# Designing a minibinder against a SiaC family protein

The target is a bacterial SiaC family regulatory phosphoprotein domain-containing protein.

Target sequence: MVKLQDIRIDATSKTPAVSFTAGTGNLTFTGKSLPENASGFFEPLYKWASEYAKNPAESTNLKFNVDYFNTSSVIWMGKILKVLTKIKKSDHILFVHLYFDIEEYDSMGEEDVRESLSPFLDVTADATCSVGLRLYGIDEDGNTLKENIVLI

Starting binder: RRISSSASRATRFALILLAVVRGEDTDFLGMSDEEVTEFFRKVFPDVSPKFQELYEAVLREFLRQR

Modelled complex:
């Protein structure tokens, strides 16, 4: 029996805080993601997600509260997301949560956000579980002021 | 209404994330700018002027940050 240890990584000036909890399915990135060695930072997290996907929690919540990012980080985050879409349980729901400050969120209305993303939503065509995508506008205290449900 | 780069970062992150998932095994970091451009042009719709500037900004951001 393989027991997956939870991951807790403190943020640095260039890498996010990471909180991966296998028992609850809460997987969270918080802060800036500008690593010089993206593979060194993300590959262990990708391998963790691959192992987690074999015996996941009842549902999965992948949360990105990321201020700034470079392209290599988003590529790795996409690899992690892809692995989770391959969870082989048709009744499993993978929720992807994107958190941004309210000023950034308010620049586009809910309908425009959904419409701009619609061409890419066939990511669920190859998924073996249900996938939800939600965007949140948050204030300085972290309170959710607005939510946009793009998938599910 | 003008959409600032700061104001659309959430949508740009989501667009890049979903595009990368769609490109699964693609070596985006090893590809030429032309190859990346071709990939994004295939996944970005050529249907609405309303979002064309957003999609082009996403492509430029991706290329610049590689």
């Amino acid at each position: 029996m393989v027991k997956l240890q939870d991951i807790r990584i403190d943020a640095t000036s260039k890498t996010p805080a990471v909180s991966f909890t296998a028992g609850t399915g809460n997987l969270t990135f918080t802060g800036k993601s500008l690593p010089e060695n993206a593979s060194g930072f993300f590959e262990p997290l990708y391998k963790w997600a691959s192992e987690y996907a074999k015996n996941p929690a009842e549902s999965t919540n992948l949360k990105f509260n990321v201020d700034y990012f470079n392209t290599s980080s988003v590529i790795w985050m996409g690899k992690i997301l892809k692995v989770l879409t391959k969870i082989k349980k048709s009744d499993h729901i993978l929720f992807v949560h994107l958190y941004f400050d309210i000023e950034e969120y308010d620049s586009m209305g809910e309908e425009d956000v959904r419409e701009s993303l619609s061409p890419f939503l066939d990511v669920t065509a190859d998924a073996t579980c249900s996938v939800g995508l939600r965007l949140y506008g948050i204030d300085e205290d972290g309170n959710t002021l607005k939510e946009n449900i793009v998938l599910i | 209404r003008r959409i600032s780069s700061s104001a659309s970062r959430a949508t740009r992150f989501a667009l890049i994330l979903l595009a990368v998932v769609r490109g699964e095994d693609t070596d985006f970091l090893g590809m030429s700018d032309e190859e990346v451009t071709e990939f994004f042009r295939k996944v970005f719709p050529d249907v609405s002027p309303k979002f064309q500037e957003l999609y082009e900004a996403v492509l430029r951001e991706f290329l610049r940050q590689r």

All structures and binding outcomes here are computed predictions, not laboratory measurements.

## F28→Y/L54→I

Q: What is the expected binding outcome of F28→Y/L54→I?

A: Likely impaired, so the starting binder remains the working design. Binder loop residue F28 rests against target I75, a contact that tyrosine does not sustain. In helix 3, L54 grazes target M108 and S116, and isoleucine grazes only S116. Nonpolar packing also thins elsewhere, which may outweigh new hydrogen bonds to the target backbone.

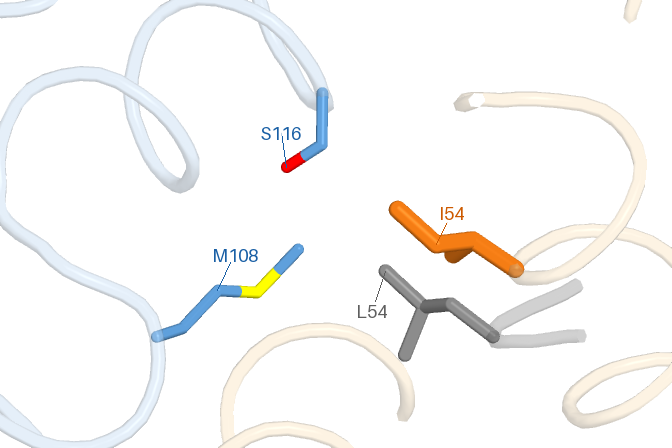
L54→I near target M108 and S116, with the old side chain gray, the new one orange and target residues blue. These views use one predicted model apiece and draw its polar contacts as dashes; only those that persist from model to model count as bonds in the text.

## R9→M/V20→K/V21→T/F44→Y

Q: What does R9→M/V20→K/V21→T/F44→Y do to the strength of the complex?

A: It weakens it greatly in the prediction, leaving no reliable binding mode. Methionine cannot form the salt bridge between binder R9, in helix 1, and target E104. The other replacements add charge or polarity where V20 and V21, on the same helix, and loop residue F44 cover target I75, L81 and F120, respectively.

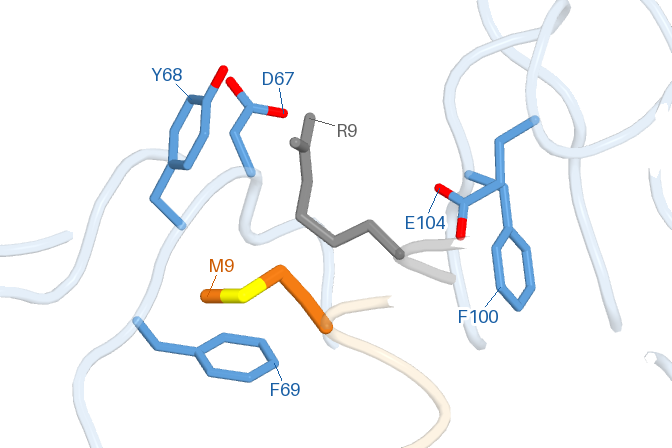
R9→M beside target D67, F69, F100 and E104.

## R9→E/F13→N/V43→N/F62→Y

Q: Does binding get worse or better with R9→E/F13→N/V43→N/F62→Y?

A: Much worse, most likely, and no placement is convincing. Glutamate reverses the binder's charge beside target E104. Asparagine seems ill suited to replacing F13 in helix 1, which nestles among target F64, F69, L98 and F100, or V43 in helix 2, against target F120. F62 in helix 3, which contacts target T71 and I75, changes too, so the cause is not isolated.

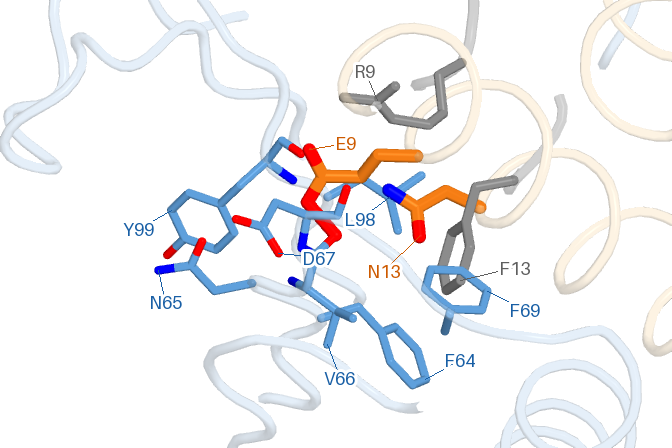
F13→N and R9→E with target F64, D67, F69 and L98.

## F13→H/Q65→D

Q: After F13→H/Q65→D, how well does the binder bind?

A: Probably far less well, with the docking left uncertain. Histidine keeps a ring at binder position 13 but brings polar nitrogens into a hydrophobic pocket. In helix 3, the shorter aspartate may miss Q65's hydrogen bond to target T71.

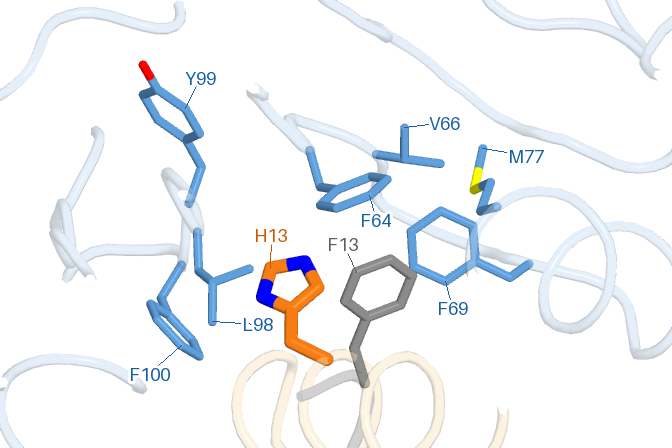
F13→H among target F64, F69, M77 and F100.

## F44→N/F51→W

Q: Is binding gained or reduced with F44→N/F51→W?

A: Reduced, according to the model. Binder loop position 44 trades target F120 for P119, and neighboring V43 loses F120 as well. Tryptophan at loop position 51 keeps target E115 and S116 but loses D112. Poorer coverage of the nonpolar F120 ring is a plausible cost.

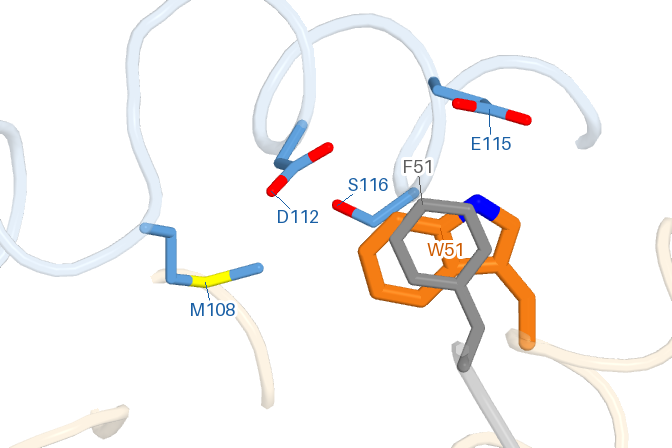
F51→W near target D112, E115 and S116.

## F13→Y/F28→E

Q: Would F13→Y/F28→E be a gain or a loss for binding?

A: A large predicted loss, without a trustworthy complex. Tyrosine adds a hydroxyl that the hydrophobic pocket around binder F13 may not accommodate. Glutamate puts a charge where binder F28 covers target I75. Either could be responsible.

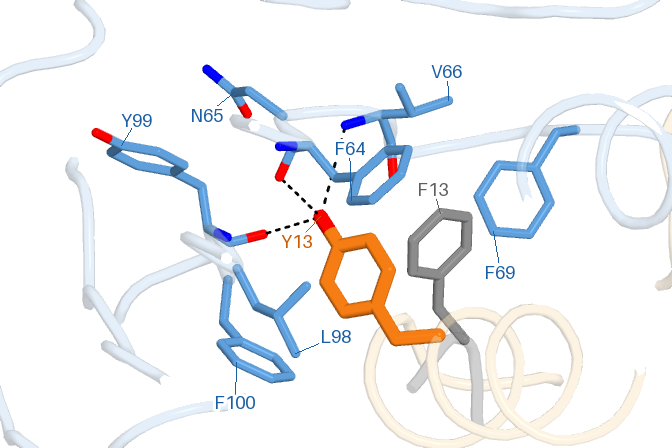
F13→Y among target F64, F69, L98 and F100.

## A10→K/V21→A/R22→L/S48→P

Q: How is A10→K/V21→A/R22→L/S48→P expected to compare with the working design?

A: Binding is likely improved, and this variant becomes the working design. In binder helix 1, A10 touches only target F100. Lysine also reaches target V66, D67 and E104 and hydrogen-bonds to the Y99 backbone, so its length and charge appear to suit this acidic edge.

A21 keeps only target L81 from valine's contacts. L22 gives up arginine's salt bridge to target D122 and lies against D122 and V123. Loop position 48 makes no lasting contact either way. Binder F13, meanwhile, loses target L98 and F100. No single replacement can be credited.

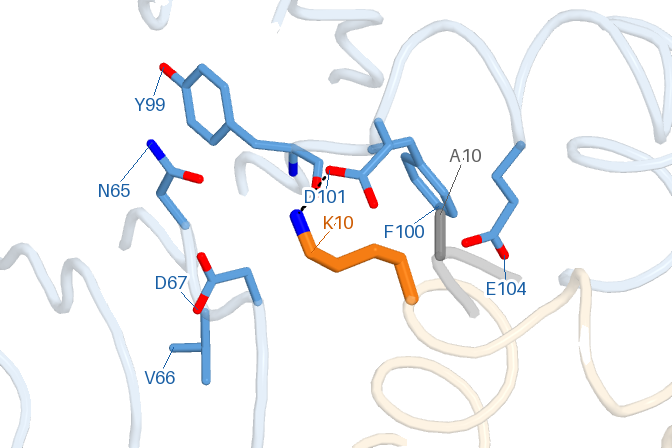
A10→K beside target V66, D67, Y99, F100 and E104.

## A14→L/I16→R/F44→M/K50→M

Q: What does A14→L/I16→R/F44→M/K50→M do to the complex?

A: It is predicted to weaken it severely, and the binder finds no dependable position. In helix 1, leucine adds bulk near target L117, while arginine brings a charge to I16's nonpolar contact with target V74. In the loop, the methionines remove a ring from target P119 and preclude salt bridges with target D112 and E115.

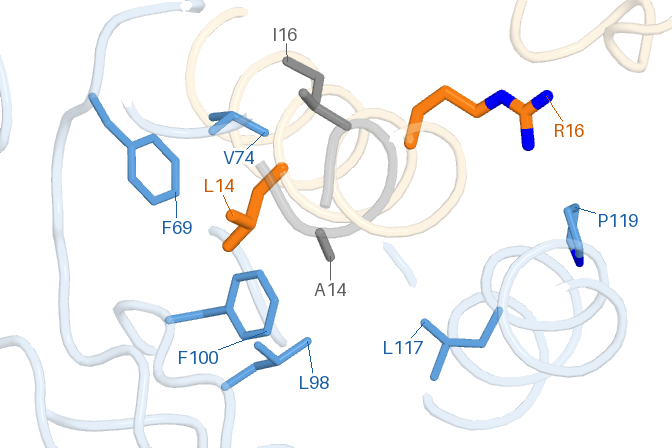
A14→L and I16→R near target F69, V74, F100 and L117.

## A7→S/F13→E

Q: Is binding worse or better with A7→S/F13→E?

A: Very much worse, most likely, with no credible docking. Binder A7, in helix 1, only brushes target E104 and S107. The likelier cause is glutamate at position 13, since burying a charge among target F64, F69 and M77 would be costly.

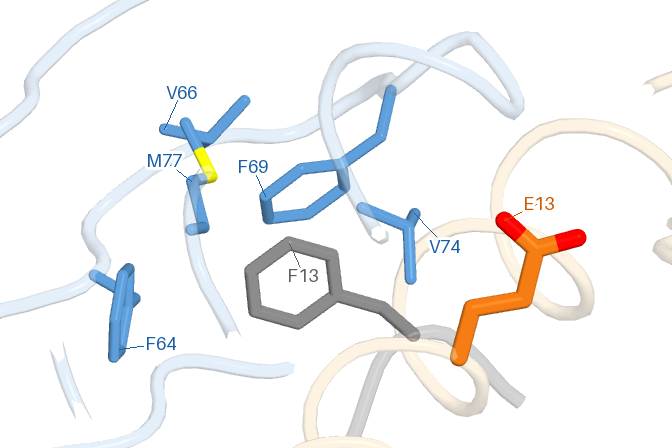
F13→E among target F64, V66, F69, V74 and M77.

## A14→F/L17→M

Q: How well does the binder bind after A14→F/L17→M?

A: Probably better than before, and both helix 1 replacements enter the working design. Where alanine touches target L117, F14 instead meets target F69, L98, Y99 and F100, apparently filling hydrophobic space that binder F13 has vacated. M17 keeps leucine's contacts with target F64 and M77 but loses V74. The new ring is the more obvious explanation, though it is not tested alone.

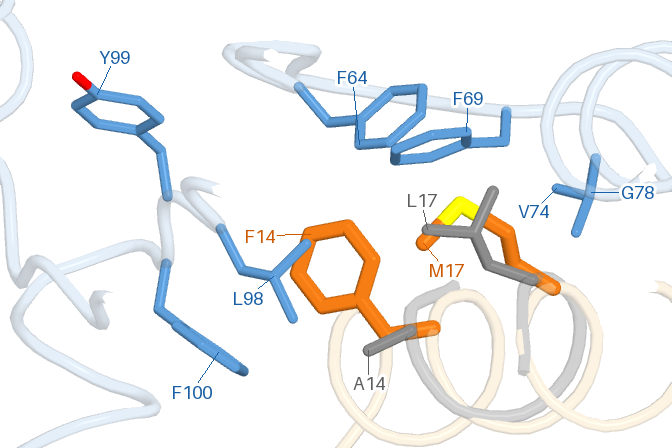
L17→M and A14→F with target F64, F69, L98 and F100.

## I3→M/L15→Y

Q: Is binding gained or reduced with I3→M/L15→Y?

A: Sharply reduced, the model predicts. Binder loop position 3 has no stable target contact with either side chain. In helix 1, L15 lies against target L117 and P119, whereas tyrosine loses P119 and hydrogen-bonds to S116. Binder R9 and T11 also lose hydrogen bonds, suggesting that the larger ring disturbs the seating of the helix.

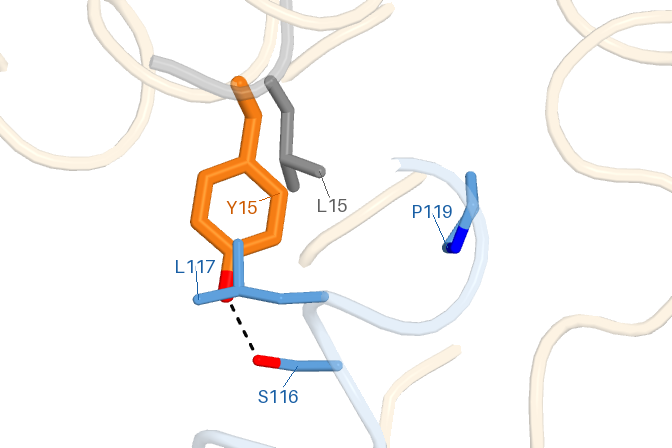
L15→Y beside target S116, L117 and P119.

## T11→R/M17→F

Q: Would T11→R/M17→F be a gain or a loss?

A: A predicted loss. Binder T11, in helix 1, hydrogen-bonds to target E104 and touches M108. Arginine instead forms salt bridges with target E111, D112 and E115, while F17 extends to target G78, L81 and V96. However, the binder shifts, and its R9 loses bonds to target D67, D101 and E104. The new contacts seemingly fail to repay that disruption.

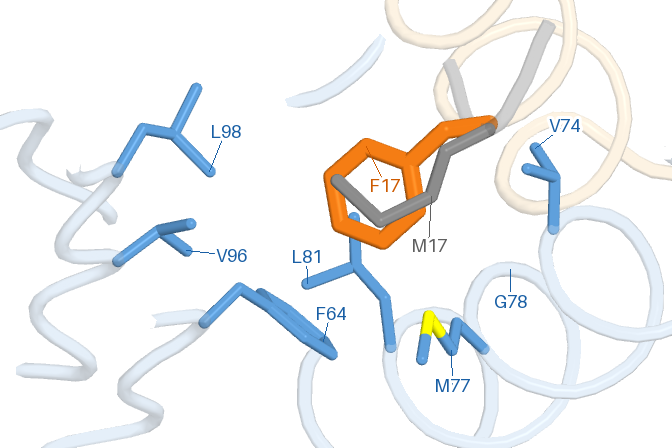
M17→F among target F64, M77, G78, L81 and V96.

## R9→F/K10→H/M17→H/L54→H

Q: What binding outcome is expected from R9→F/K10→H/M17→H/L54→H?

A: Likely a heavy impairment, with no well-defined complex. Binder R9 and K10 both form salt bridges with target D101, which phenylalanine and mostly neutral histidine are unlikely to preserve. H17 adds polarity against target F64 and M77, while position 54 has only a glancing contact with target S116 to lose.

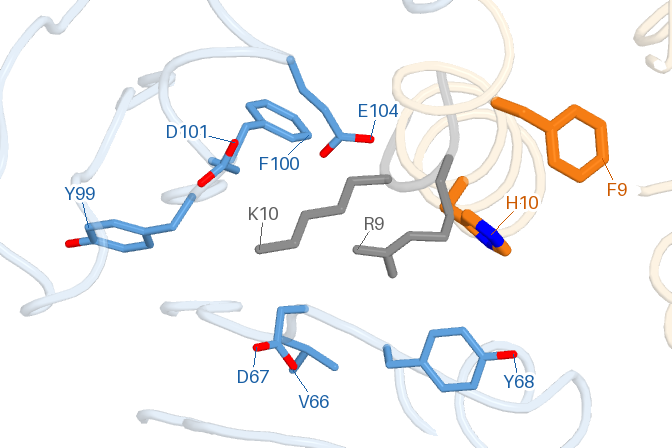
K10→H and R9→F near target D67, Y68, D101 and E104.

## F44→Y/F51→M

Q: How does F44→Y/F51→M affect the strength of the complex?

A: It weakens it considerably in the model. Binder Y44 still touches target P119, but M51 keeps none of phenylalanine's packing against target D112, E115 and S116. The binder moves, and its R9 loses bonds to target D67, D101 and E104. The F51 ring may help hold the overall orientation.

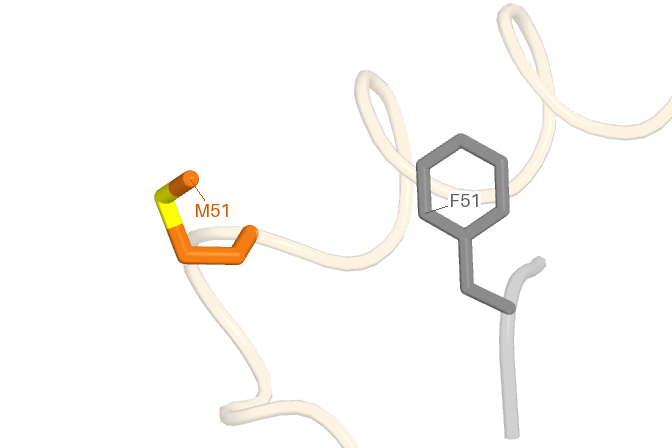
F51→M, with the old binder laid onto the new pose and no target residue close enough to draw.

## L29→E/Q65→E

Q: Does binding get worse or better with L29→E/Q65→E?

A: Better, most likely, and the working design takes both replacements. Binder loop position 29 has no persistent target contact before or after, and E65 gives up glutamine's hydrogen bonds to target T71. Elsewhere, binder A21 gains contact with target K82, and binder D25 forms a salt bridge to it. The benefit may be indirect, as the glutamates' own contacts do not explain it.

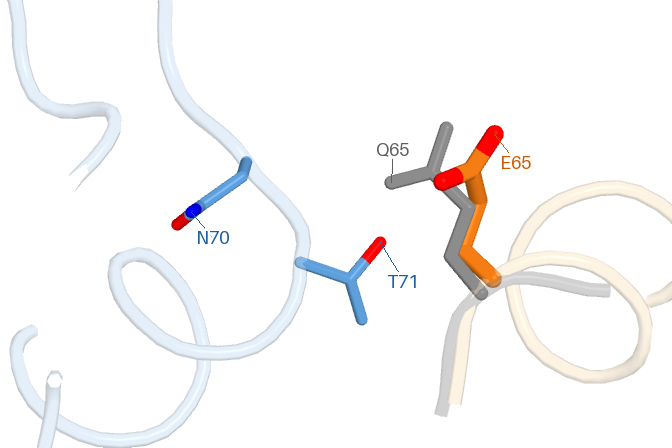
Q65→E near target N70 and T71.

## K10→N/F13→L/M17→F/F51→M

Q: After K10→N/F13→L/M17→F/F51→M, how well does the binder bind?

A: Probably much less well, and its placement is unresolved. Asparagine cannot keep binder K10's salt bridge to target D101. The other replacements remove rings from target F69 and S116 and add one near target M77. Even with position 13 still hydrophobic, this may alter too many anchors at once.

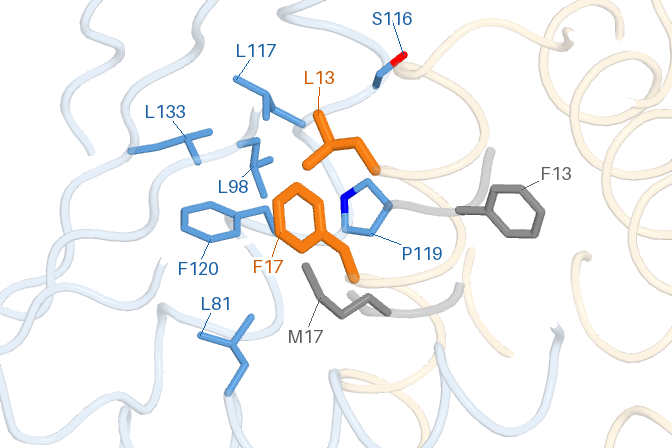
M17→F and F13→L with target L81, L98, L117 and F120.

## A7→H/R9→L/D25→N/L54→Y

Q: Is binding gained or reduced with A7→H/R9→L/D25→N/L54→Y?

A: Greatly reduced in the prediction, which settles on no clear arrangement. Binder R9 and loop residue D25 lose the charges that pair with target D101 and K82. Positions 7 and 54, which only skim the target, gain bulky rings. The lost salt bridges are plausible causes, but crowding could contribute.

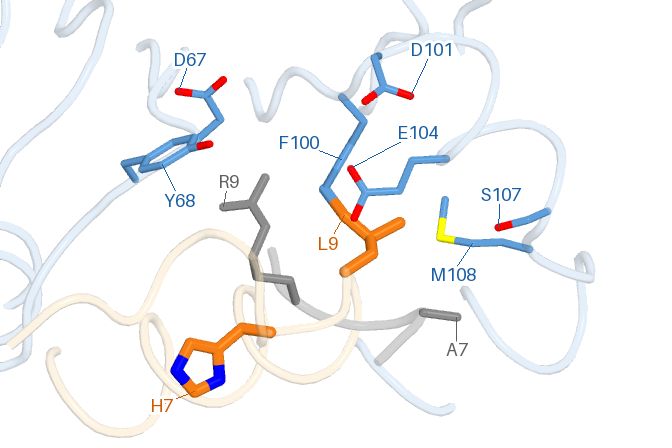
R9→L and A7→H near target D67, D101, E104 and S107.

## S6→R/F62→Y

Q: Would S6→R/F62→Y be a gain or a loss for binding?

A: A large computed loss. Binder position 6, in helix 1, makes no regular target contact as serine or arginine, and Y62 touches target T71 and I75 just as phenylalanine does. The contacts do not explain the drop.

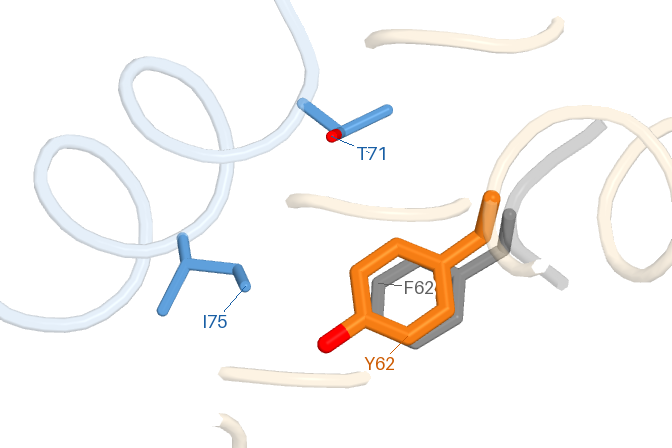
F62→Y against target T71 and I75.

## The resulting design

The best design carries A10→K/A14→F/L17→M/V21→A/R22→L/L29→E/S48→P/Q65→E. It is predicted to bind far better than the starting binder, with a confidently modelled interface.

Final sequence: RRISSSASRKTRFFLIMLAVALGEDTDFEGMSDEEVTEFFRKVFPDVPPKFQELYEAVLREFLRER

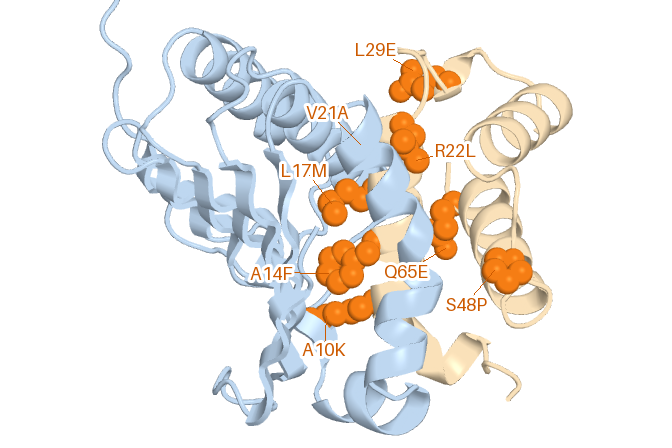
The whole final complex, with the target pale blue, the binder pale orange and side chains that differ from the start as orange spheres.

## What this target wants

The predictions favor a hydrophobic face on binder helix 1. F13 and F14 meet target F69, with F14 extending to L98 and F100, and M17 covers target F64, M77 and L81. Aliphatic side chains at binder positions 15, 16, 18 and 20–22 complete this face.

Around it, they favor complementary polar groups: binder R9 and K10 at target D101, T11 hydrogen-bonding to target E104, D25 at target K82, and K50 at target D112. Binder phenylalanines support the flanks, with F28 and F62 on target I75, F44 on target P119 and F51 by target S116.

The predictions argue against adding polarity to nonpolar contacts, swapping these phenylalanines for tyrosine, or seeking extra contacts that displace helix 1. Every variant replacing binder R9, F13, F44 or F51 is predicted to bind less well. Since replacements always come in groups, these preferences for individual positions remain inferences.